# Designing a nanobody against an Hsp20/alpha crystallin family protein

The target is an Hsp20/alpha crystallin family protein from a Deltaproteobacteria bacterium, possibly a single domain of it: MAEERKRVVVPMVNMMHDDGDTGLRIEVDLAGASKDSIELDMGTAGFCVRAEADSFRYESCFMLAHEVKPQEAKARFESGLLTVTVPFRESIHGHKVSIQ

The binder is a nanobody that starts as: QVQLQESGGGLVQPGGSLRLSCAASGDTSNIGMFGWYRQAPGHQRELVAVKFDNGREFYTESVKGRFTISRDNARKMVYLQMNSLKPEDTAVYYCNAGAEGDGGPQPFYASYWGQGTQVTVSS

Backbone model:
């Protein structure tokens, strides 16, 4: 088999709101992957991730529960875990309307 | 409640081109991404391409530069243009749609699938 035909593994993912419900925290288990092989592409309602390990690779896409601002996403990789934080595109707390 | 129907598969020689079409019907208002997956005999279903509603595209490495995903929102159509086809591209190709709002930690959560269309690259 050519090397680009490594076995593909779907990473485990956890998603949660931040403390103020202003954005998402996304944790992607990329154990065994090298940091410089990680690619993360994010749209307003989903993301795709790619990473290379010695004998396999991660490659998968996921939907998000709420629309986000992908241009404001931040990612950190440490000890096999990719952590992404990204604000919601719109506030989920509503807007108080002034009455004249 | 989305239905997806693929078409455009067939037999093509190595180096040839083929365009797959995917017609979406039903309520597509909550679909945040469309994609193409493929499955060859003896292999797991693999990602080929995804197009997000913000215009970003993602391609598996083996098809970069050869395949192009596109959408026509007015006609509810998704396409996969496949150029420079190789025997290893032989597979059943599936159209896929991901619903926002019900997203979760699994890659197929809240996903819709077509029945697939066969692409065979052989001389």
């Amino acid at each position: 088999m050519a090397e680009e035909r490594k076995r593909v593994v779907v990473p485990m993912v956890n998603m949660m709101h931040d403390d103020g419900d202003t954005g998402l925290r996304i944790e992607v288990d990329l154990a065994g992957a090298s940091k410089d092989s990680i690619e993360l592409d994010m749209g307003t309602a989903g993301f795709c991730v790619r990473a290379e390990a010695d004998s396999f690779r991660y490659e998968s896409c996921f939907m998000l529960a709420h629309e986000v601002k992908p241009q404001e996403a931040k990612a950190r990789f440490e000890s096999g875990l990719l952590t992404v934080t990204v604000p919601f595109r719109e506030s989920i707390h509503g807007h108080k309307v002034s009455i004249q | 409640q989305v239905q997806l129907q693929e078409s455009g598969g067939g037999l093509v020689q190595p180096g040839g081109s083929l365009r797959l079409s995917c017609a979406a019907s039903g309520d597509t208002s909550n679909i945040g991404m469309f994609g193409w997956y493929r499955q060859a005999p003896g292999h797991q279903r693999e990602l080929v391409a995804v197009k997000f509603d913000n215009g970003r595209e993602f391609y598996t490495e083996s098809v970069k530069g050869r395949f192009t995903i596109s959408r026509d929102n007015a006609r509810k159509m998704v396409y996969l243009q496949m150029n420079s086809l190789k025997p290893e591209d032989t597979a059943v190709y599936y159209c896929n749609a991901g619903a926002e709002g019900d997203g979760g930690p699994q890659p197929f959560y809240a996903s819709y699938w077509g029945q697939g269309t066969q692409v065979t690259v052989s001389s």

The site spans target strands carrying D41, C48, R50, E59, C61 and M63, along with the loop from G43 to A45. The binder meets it with its three variable loops, CDR1 to CDR3, and part of its framework. Residues are numbered sequentially along each chain, without an antibody numbering scheme.

Every structure here is predicted, and every binding outcome is computed rather than measured. Each design mutates the parent, the best binder so far, and is compared with it.

1. What does F to I at position 52, in CDR2, do? The design is predicted to bind much more weakly. The parent's ring lies against target G43, G46, F47 and C48, whereas the mutant cannot be placed reliably. Isoleucine branches next to the backbone, which may fit this glycine-rich surface poorly.

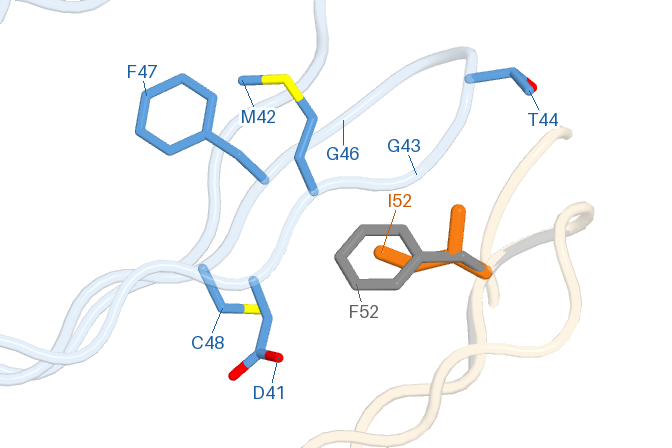
F to I at position 52, overlaid on the parent's pose near target G43, G46 and C48, with the old side chain gray, the new one orange and target residues blue. The close-ups each come from a single predicted structure, whose polar contacts are dashed; only those that persist from model to model count as bonds in the text.

2. How do M to I at position 33, F to L at 52 and Y to F at 109 fare together? They are predicted to be harmful. Binder I33 still meets target M63, L52 trades target G43 and F47 for D41, and residue 109 still lacks a lasting contact. Binder K64 also loses its salt bridge to target E39, but no single mutation can be blamed.

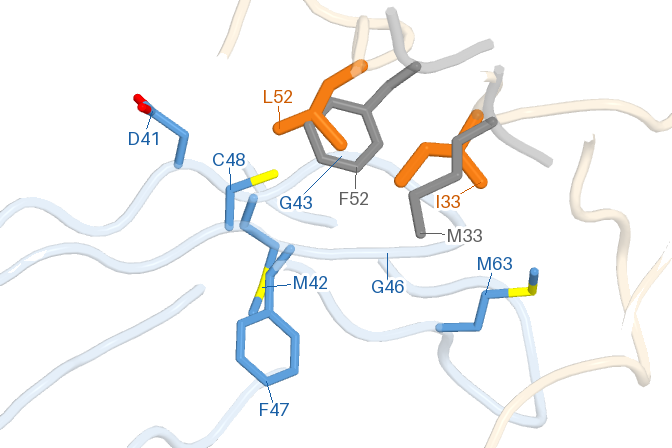
F to L at position 52 and M to I at 33, with target D41, G46, C48 and M63.

3. What follows from E to Q at position 100, in CDR3? Predicted binding is essentially unchanged, and the parent stays. The neutral amide removes a negative charge near target E67 and rests on target A45, while binder P107 leaves target F62. The repulsion may simply cost little.

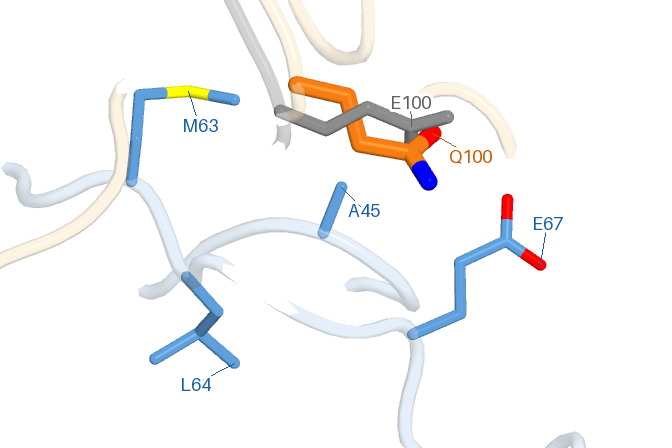
E to Q at position 100, with target A45, M63, L64 and E67.

4. And P to R at position 105? This design is predicted to bind more weakly. Proline sits against target V13, but arginine finds no stable partner. Binder P107 also loses target V10 and F62, although binder Y109 reaches target M63. Proline's rigidity may help to position this stretch of CDR3.

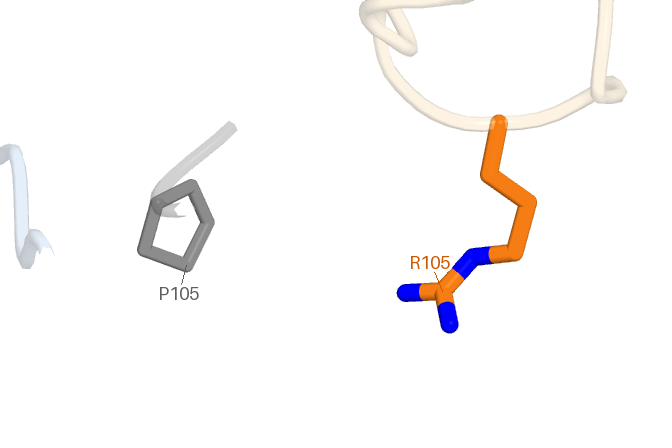
P to R at position 105, with the parent overlaid on the new pose.

5. What happens with F to W at position 52, G to M at 101 and P to D at 105? The set is predicted to be very harmful, and no dependable complex emerges. It enlarges the ring over target G46 and C48, adds bulk near target L64 and A65, and puts a charge where proline meets target V13. Any of these could be responsible.

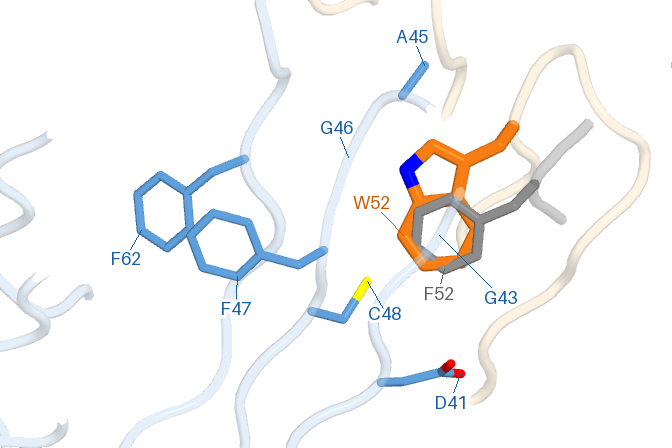
F to W at position 52, with target G43, G46, F47 and C48.

6. How does N to L at position 54 affect the binder? It is predicted to bind far more weakly. The parent's asparagine lies against target G43 and T44, and the mutant has no convincing placement. Since leucine is similar in size, the amide's polarity or its ease in forming turns may be what CDR2 needs.

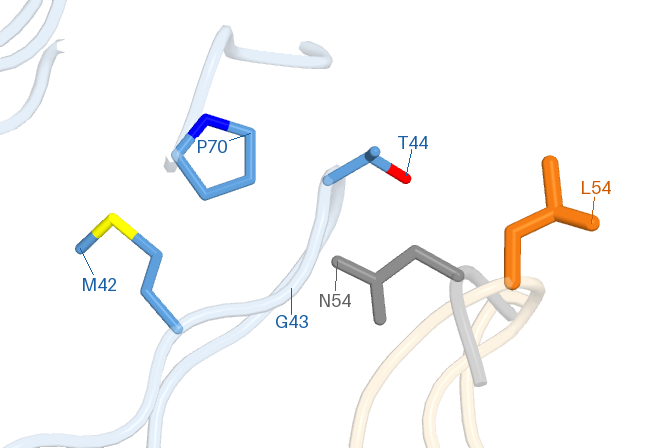
N to L at position 54, overlaid on the parent's pose beside target M42, G43 and T44.

7. What about V to I at position 50, R to K at 56 and P to R at 107? Much weaker binding is predicted, with no trustworthy arrangement of the chains. In the parent, V50 covers target C48 and C61, R56 pairs with target D41, and P107 touches target V10 and F62. All three change at once, so the cause stays open.

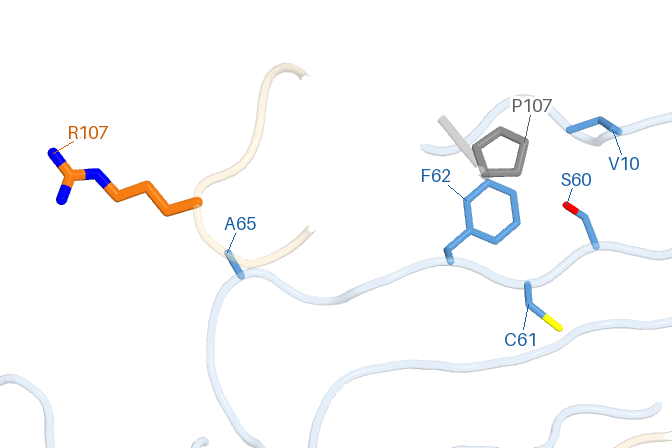
P to R at position 107, overlaid on the parent's pose near target V10 and F62.

8. What does F to W at position 58, in CDR2, bring? It is predicted to be harmful. Tryptophan keeps the contacts with target D41, C48, R50 and E59 and adds C61. The contacts do not explain the result, but they show that touching more of the target need not mean fitting it better.

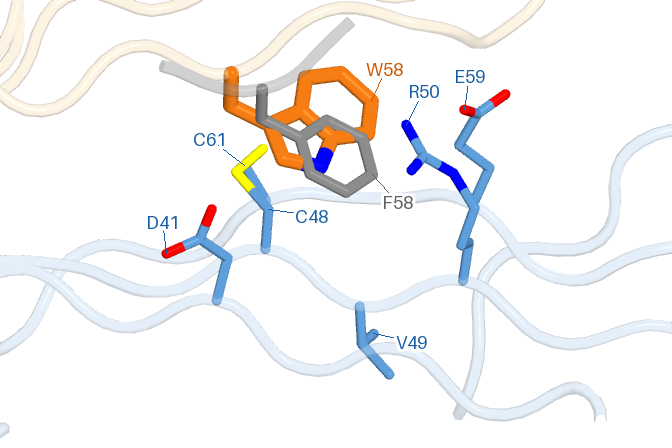
F to W at position 58, with target D41, C48, R50, E59 and C61.

9. How do I to V at position 31, G to L at 98 and D to E at 102 fare? The design is predicted to bind more tightly and becomes the parent. Where glycine only grazes target M63, binder L98 settles against it, joined by Y109. Binder D53 gains a hydrogen bond to the backbone of target T44, while P107 leaves target V10 and F62. Binder residues 31 and 102 make no lasting contact, so nonpolar cover for the methionine is a plausible cause, though it is not tested alone.

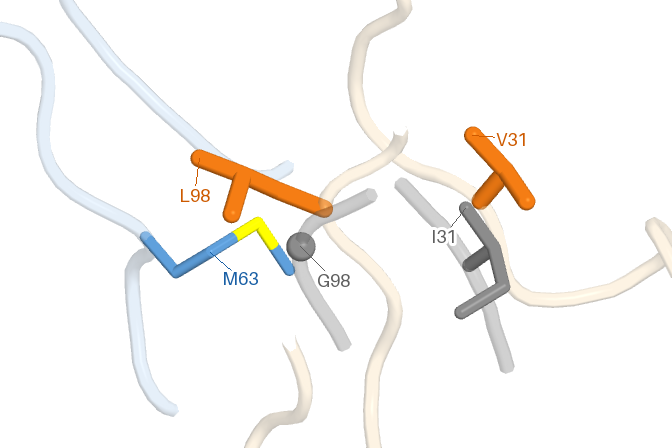
G to L at position 98 and I to V at 31, with target M63.

10. What comes of V to I at position 50, N to Y at 54 and Y to N at 59? They are predicted to be very harmful, leaving no reliable complex. In the parent, V50 touches target C48, N54 hydrogen bonds to the backbone of target M42, and the Y59 backbone bonds to target R50. Extra bulk could disturb this close fit.

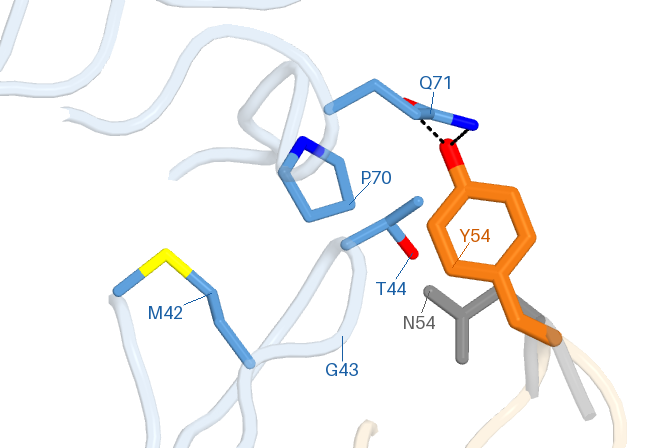
N to Y at position 54, with target M42, G43, T44 and P70.

11. And V to A at position 50, D to E at 53 and E to Y at 57? Binding is predicted to be far weaker, and the binder's placement is uncertain. The parent's E57 only brushes target D41. Alanine may leave a gap over target C48, or the longer glutamate may miss aspartate's hydrogen bonds to target T44.

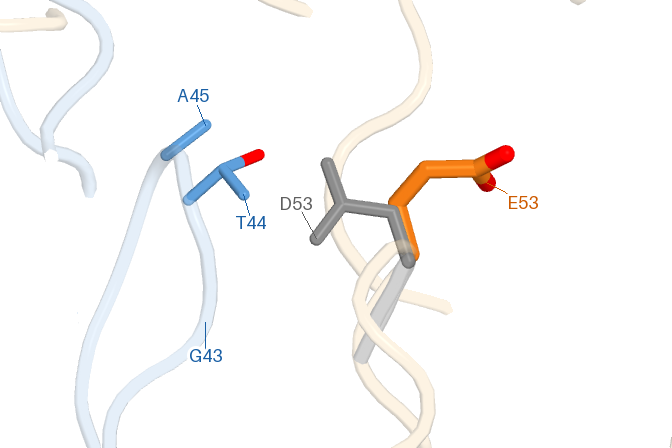
D to E at position 53, overlaid on the parent's pose beside target G43, T44 and A45.

12. What do D to N at position 53, N to I at 54 and E to D at 57 do? This design is predicted to bind much more weakly. Binder residue 53 loses its hydrogen bonds to target T44, residue 54 swaps its bond to target M42 for a backbone bond to T44, and residue 57 drifts from target D41. The new bond seems a poor substitute for the original polar network.

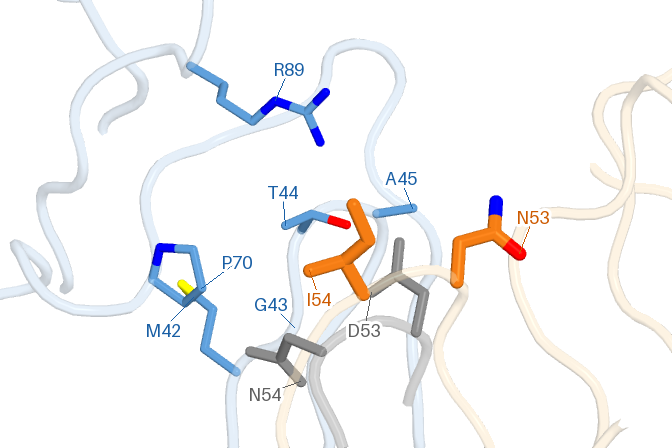
N to I at position 54 and D to N at 53, with target M42, G43, T44 and A45.

13. How does the parent respond to F to L at position 52, D to N at 53 and Y to R at 59? The combination is predicted to be very harmful. The original residues engage target D41, the G43 to C48 stretch and R50. Without a credible model of the new complex, the damage cannot be traced to one of them.

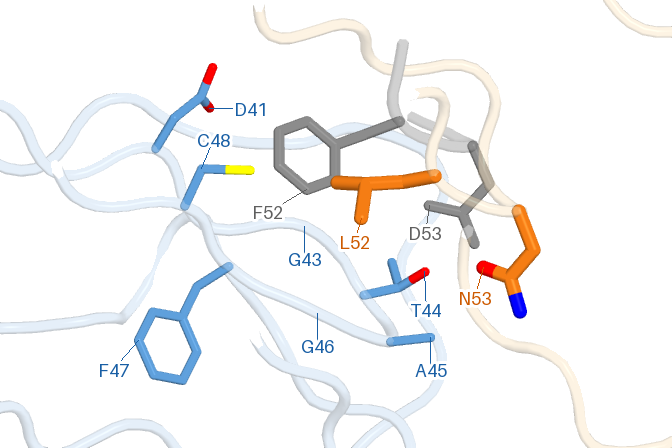
F to L at position 52 and D to N at 53, with target D41, T44, G46 and C48.

14. What about F to L at position 58? Far weaker binding is predicted. Leucine keeps target D41, C48 and R50 but loses V49 and E59. The binder shifts, breaking the links from its N54, T60 and E61 to target M42, E59 and R50, respectively. Since tryptophan also falls short, phenylalanine's size and flat shape appear to suit this spot.

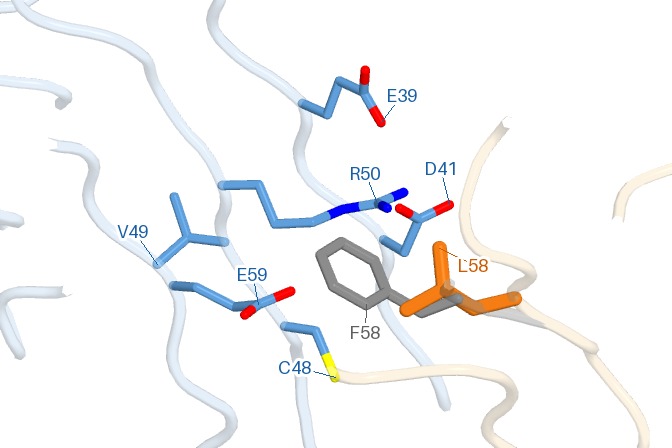
F to L at position 58, with target D41, C48, V49, R50 and E59.

15. What does F to L at position 52 do alone? It is predicted to be helpful and is carried forward. Of the ring's contacts, leucine keeps only target D41, but neighboring binder D53 gains a hydrogen bond to the backbone of target A45. A smaller side chain without isoleucine's early branch may let the loop settle. The loss in design 13 therefore probably involves its other mutations.

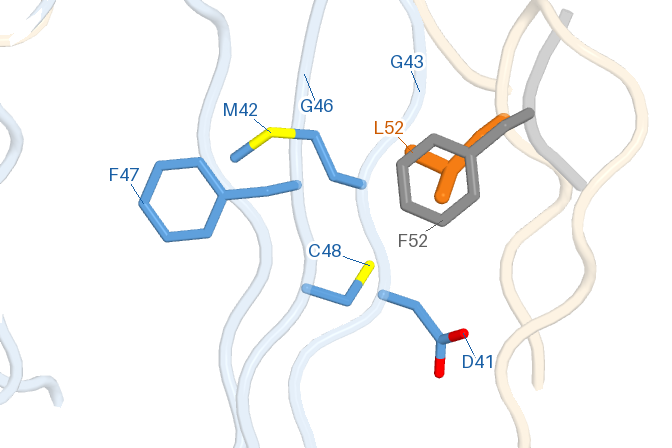
F to L at position 52, with target D41, G43, F47 and C48.

16. What follows from F to Y at position 34, G to D at 55 and E to S at 100? The design is predicted to bind more tightly and becomes the parent. Binder residues 34 and 55 have no steady partner, and residue 100 still only skims target M63. Binder L52 gains target F47 and C48 and binder L47 gains target C61, while hydrogen bonds to target A45 and M42 disappear. The benefit may be indirect, and its source is unresolved.

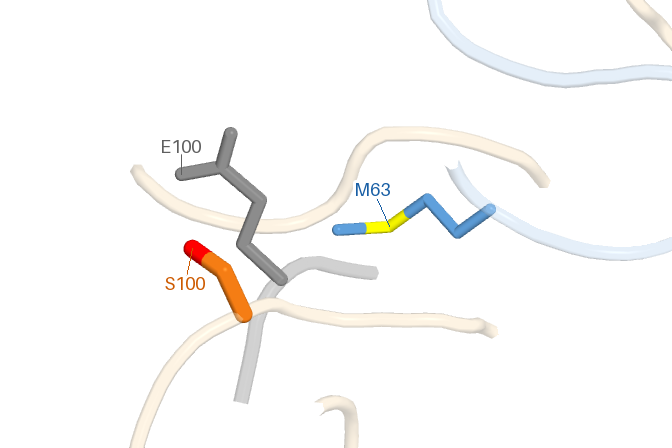
E to S at position 100, with target M63.

17. How does V to I at position 50 fare alone? It is predicted to be very harmful. Both side chains touch target C48 and C61, and binder M33 and Q106 even gain contacts, so nothing obvious is lost. The space may be too tight for an extra carbon, which could also contribute to designs 7 and 10.

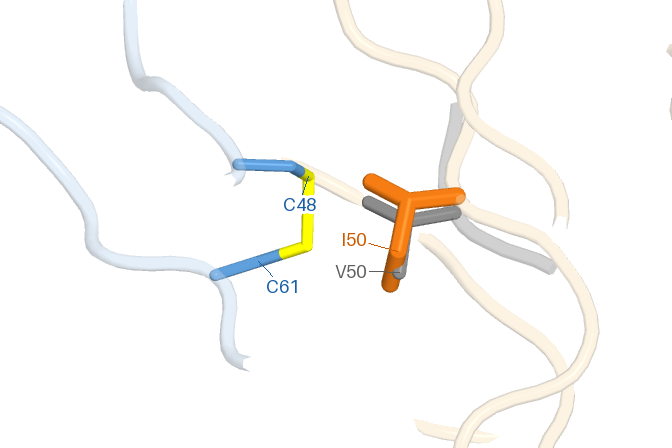
V to I at position 50, with target C48 and C61.

18. What happens with D to Y at position 53, F to K at 58 and S to N at 100? The binder is predicted to bind much more weakly and finds no reliable position. Besides altering a marginal contact with target M63, the set removes the aspartate bonded to target T44 and replaces a ring with a positive charge beside target R50. Either could be costly.

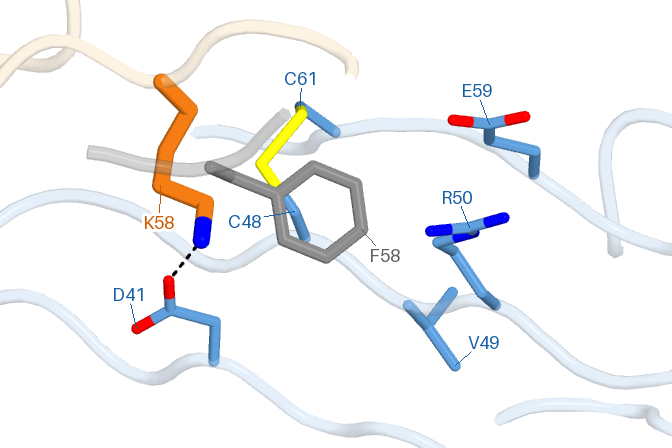
F to K at position 58, with target D41, C48, R50 and E59.

19. And L to M at position 52, A to V at 99 and Y to I at 109? Much weaker binding is predicted. Binder M52 keeps target F47 and C48 but loses D41, while V99 still grazes target M63 and I109 still rests on it. Binder R56 and K64 even gain salt bridges, so the contacts offer little explanation for so large a drop.

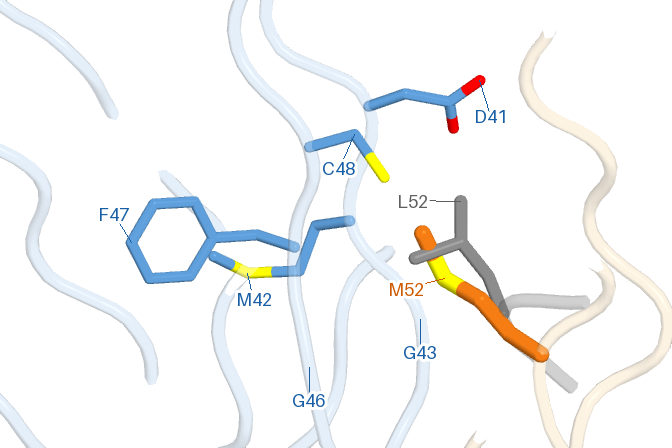
L to M at position 52, with target D41, F47 and C48.

The best binder overall is design 16, which also carries the mutations of designs 9 and 15. Its interface is confidently modelled, and it is predicted to bind far more tightly than the start: QVQLQESGGGLVQPGGSLRLSCAASGDTSNVGMYGWYRQAPGHQRELVAVKLDNDREFYTESVKGRFTISRDNARKMVYLQMNSLKPEDTAVYYCNALASGEGGPQPFYASYWGQGTQVTVSS

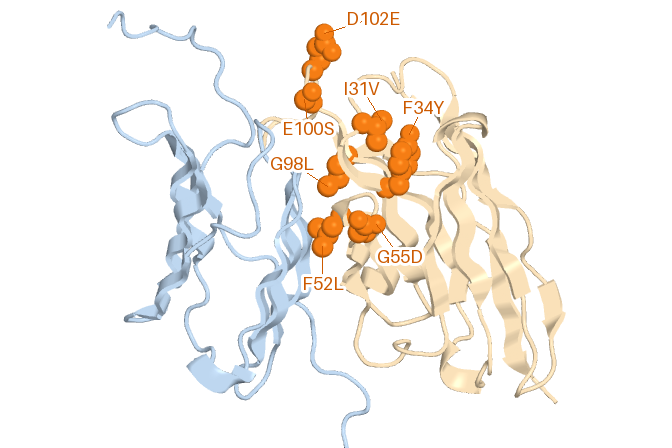
The final complex, with the target pale blue, the binder pale orange and side chains that differ from the start as orange spheres.

For this target, the predictions favor a closely sized nonpolar CDR2 patch around target C48: valine at binder position 50, leucine at 52 and phenylalanine at 58. Beside it they favor short polar side chains, binder D53 and N54, at the target's T44 loop. They are also consistent with nonpolar cover for target M63 from binder L98 and Y109, though neither is tested alone.

Polar contacts complete the final model. The binder's Y59 backbone and E61 engage target R50, its T60 bonds to target E59, and its E46 pairs with target R5 and R57.

The predictions argue against isoleucine at binder position 50 or 52, leucine at 54, tryptophan or leucine at 58, and arginine at 105. In CDR2, even a conservative mutation can carry a large predicted cost, so side-chain shape is a better guide than added contacts.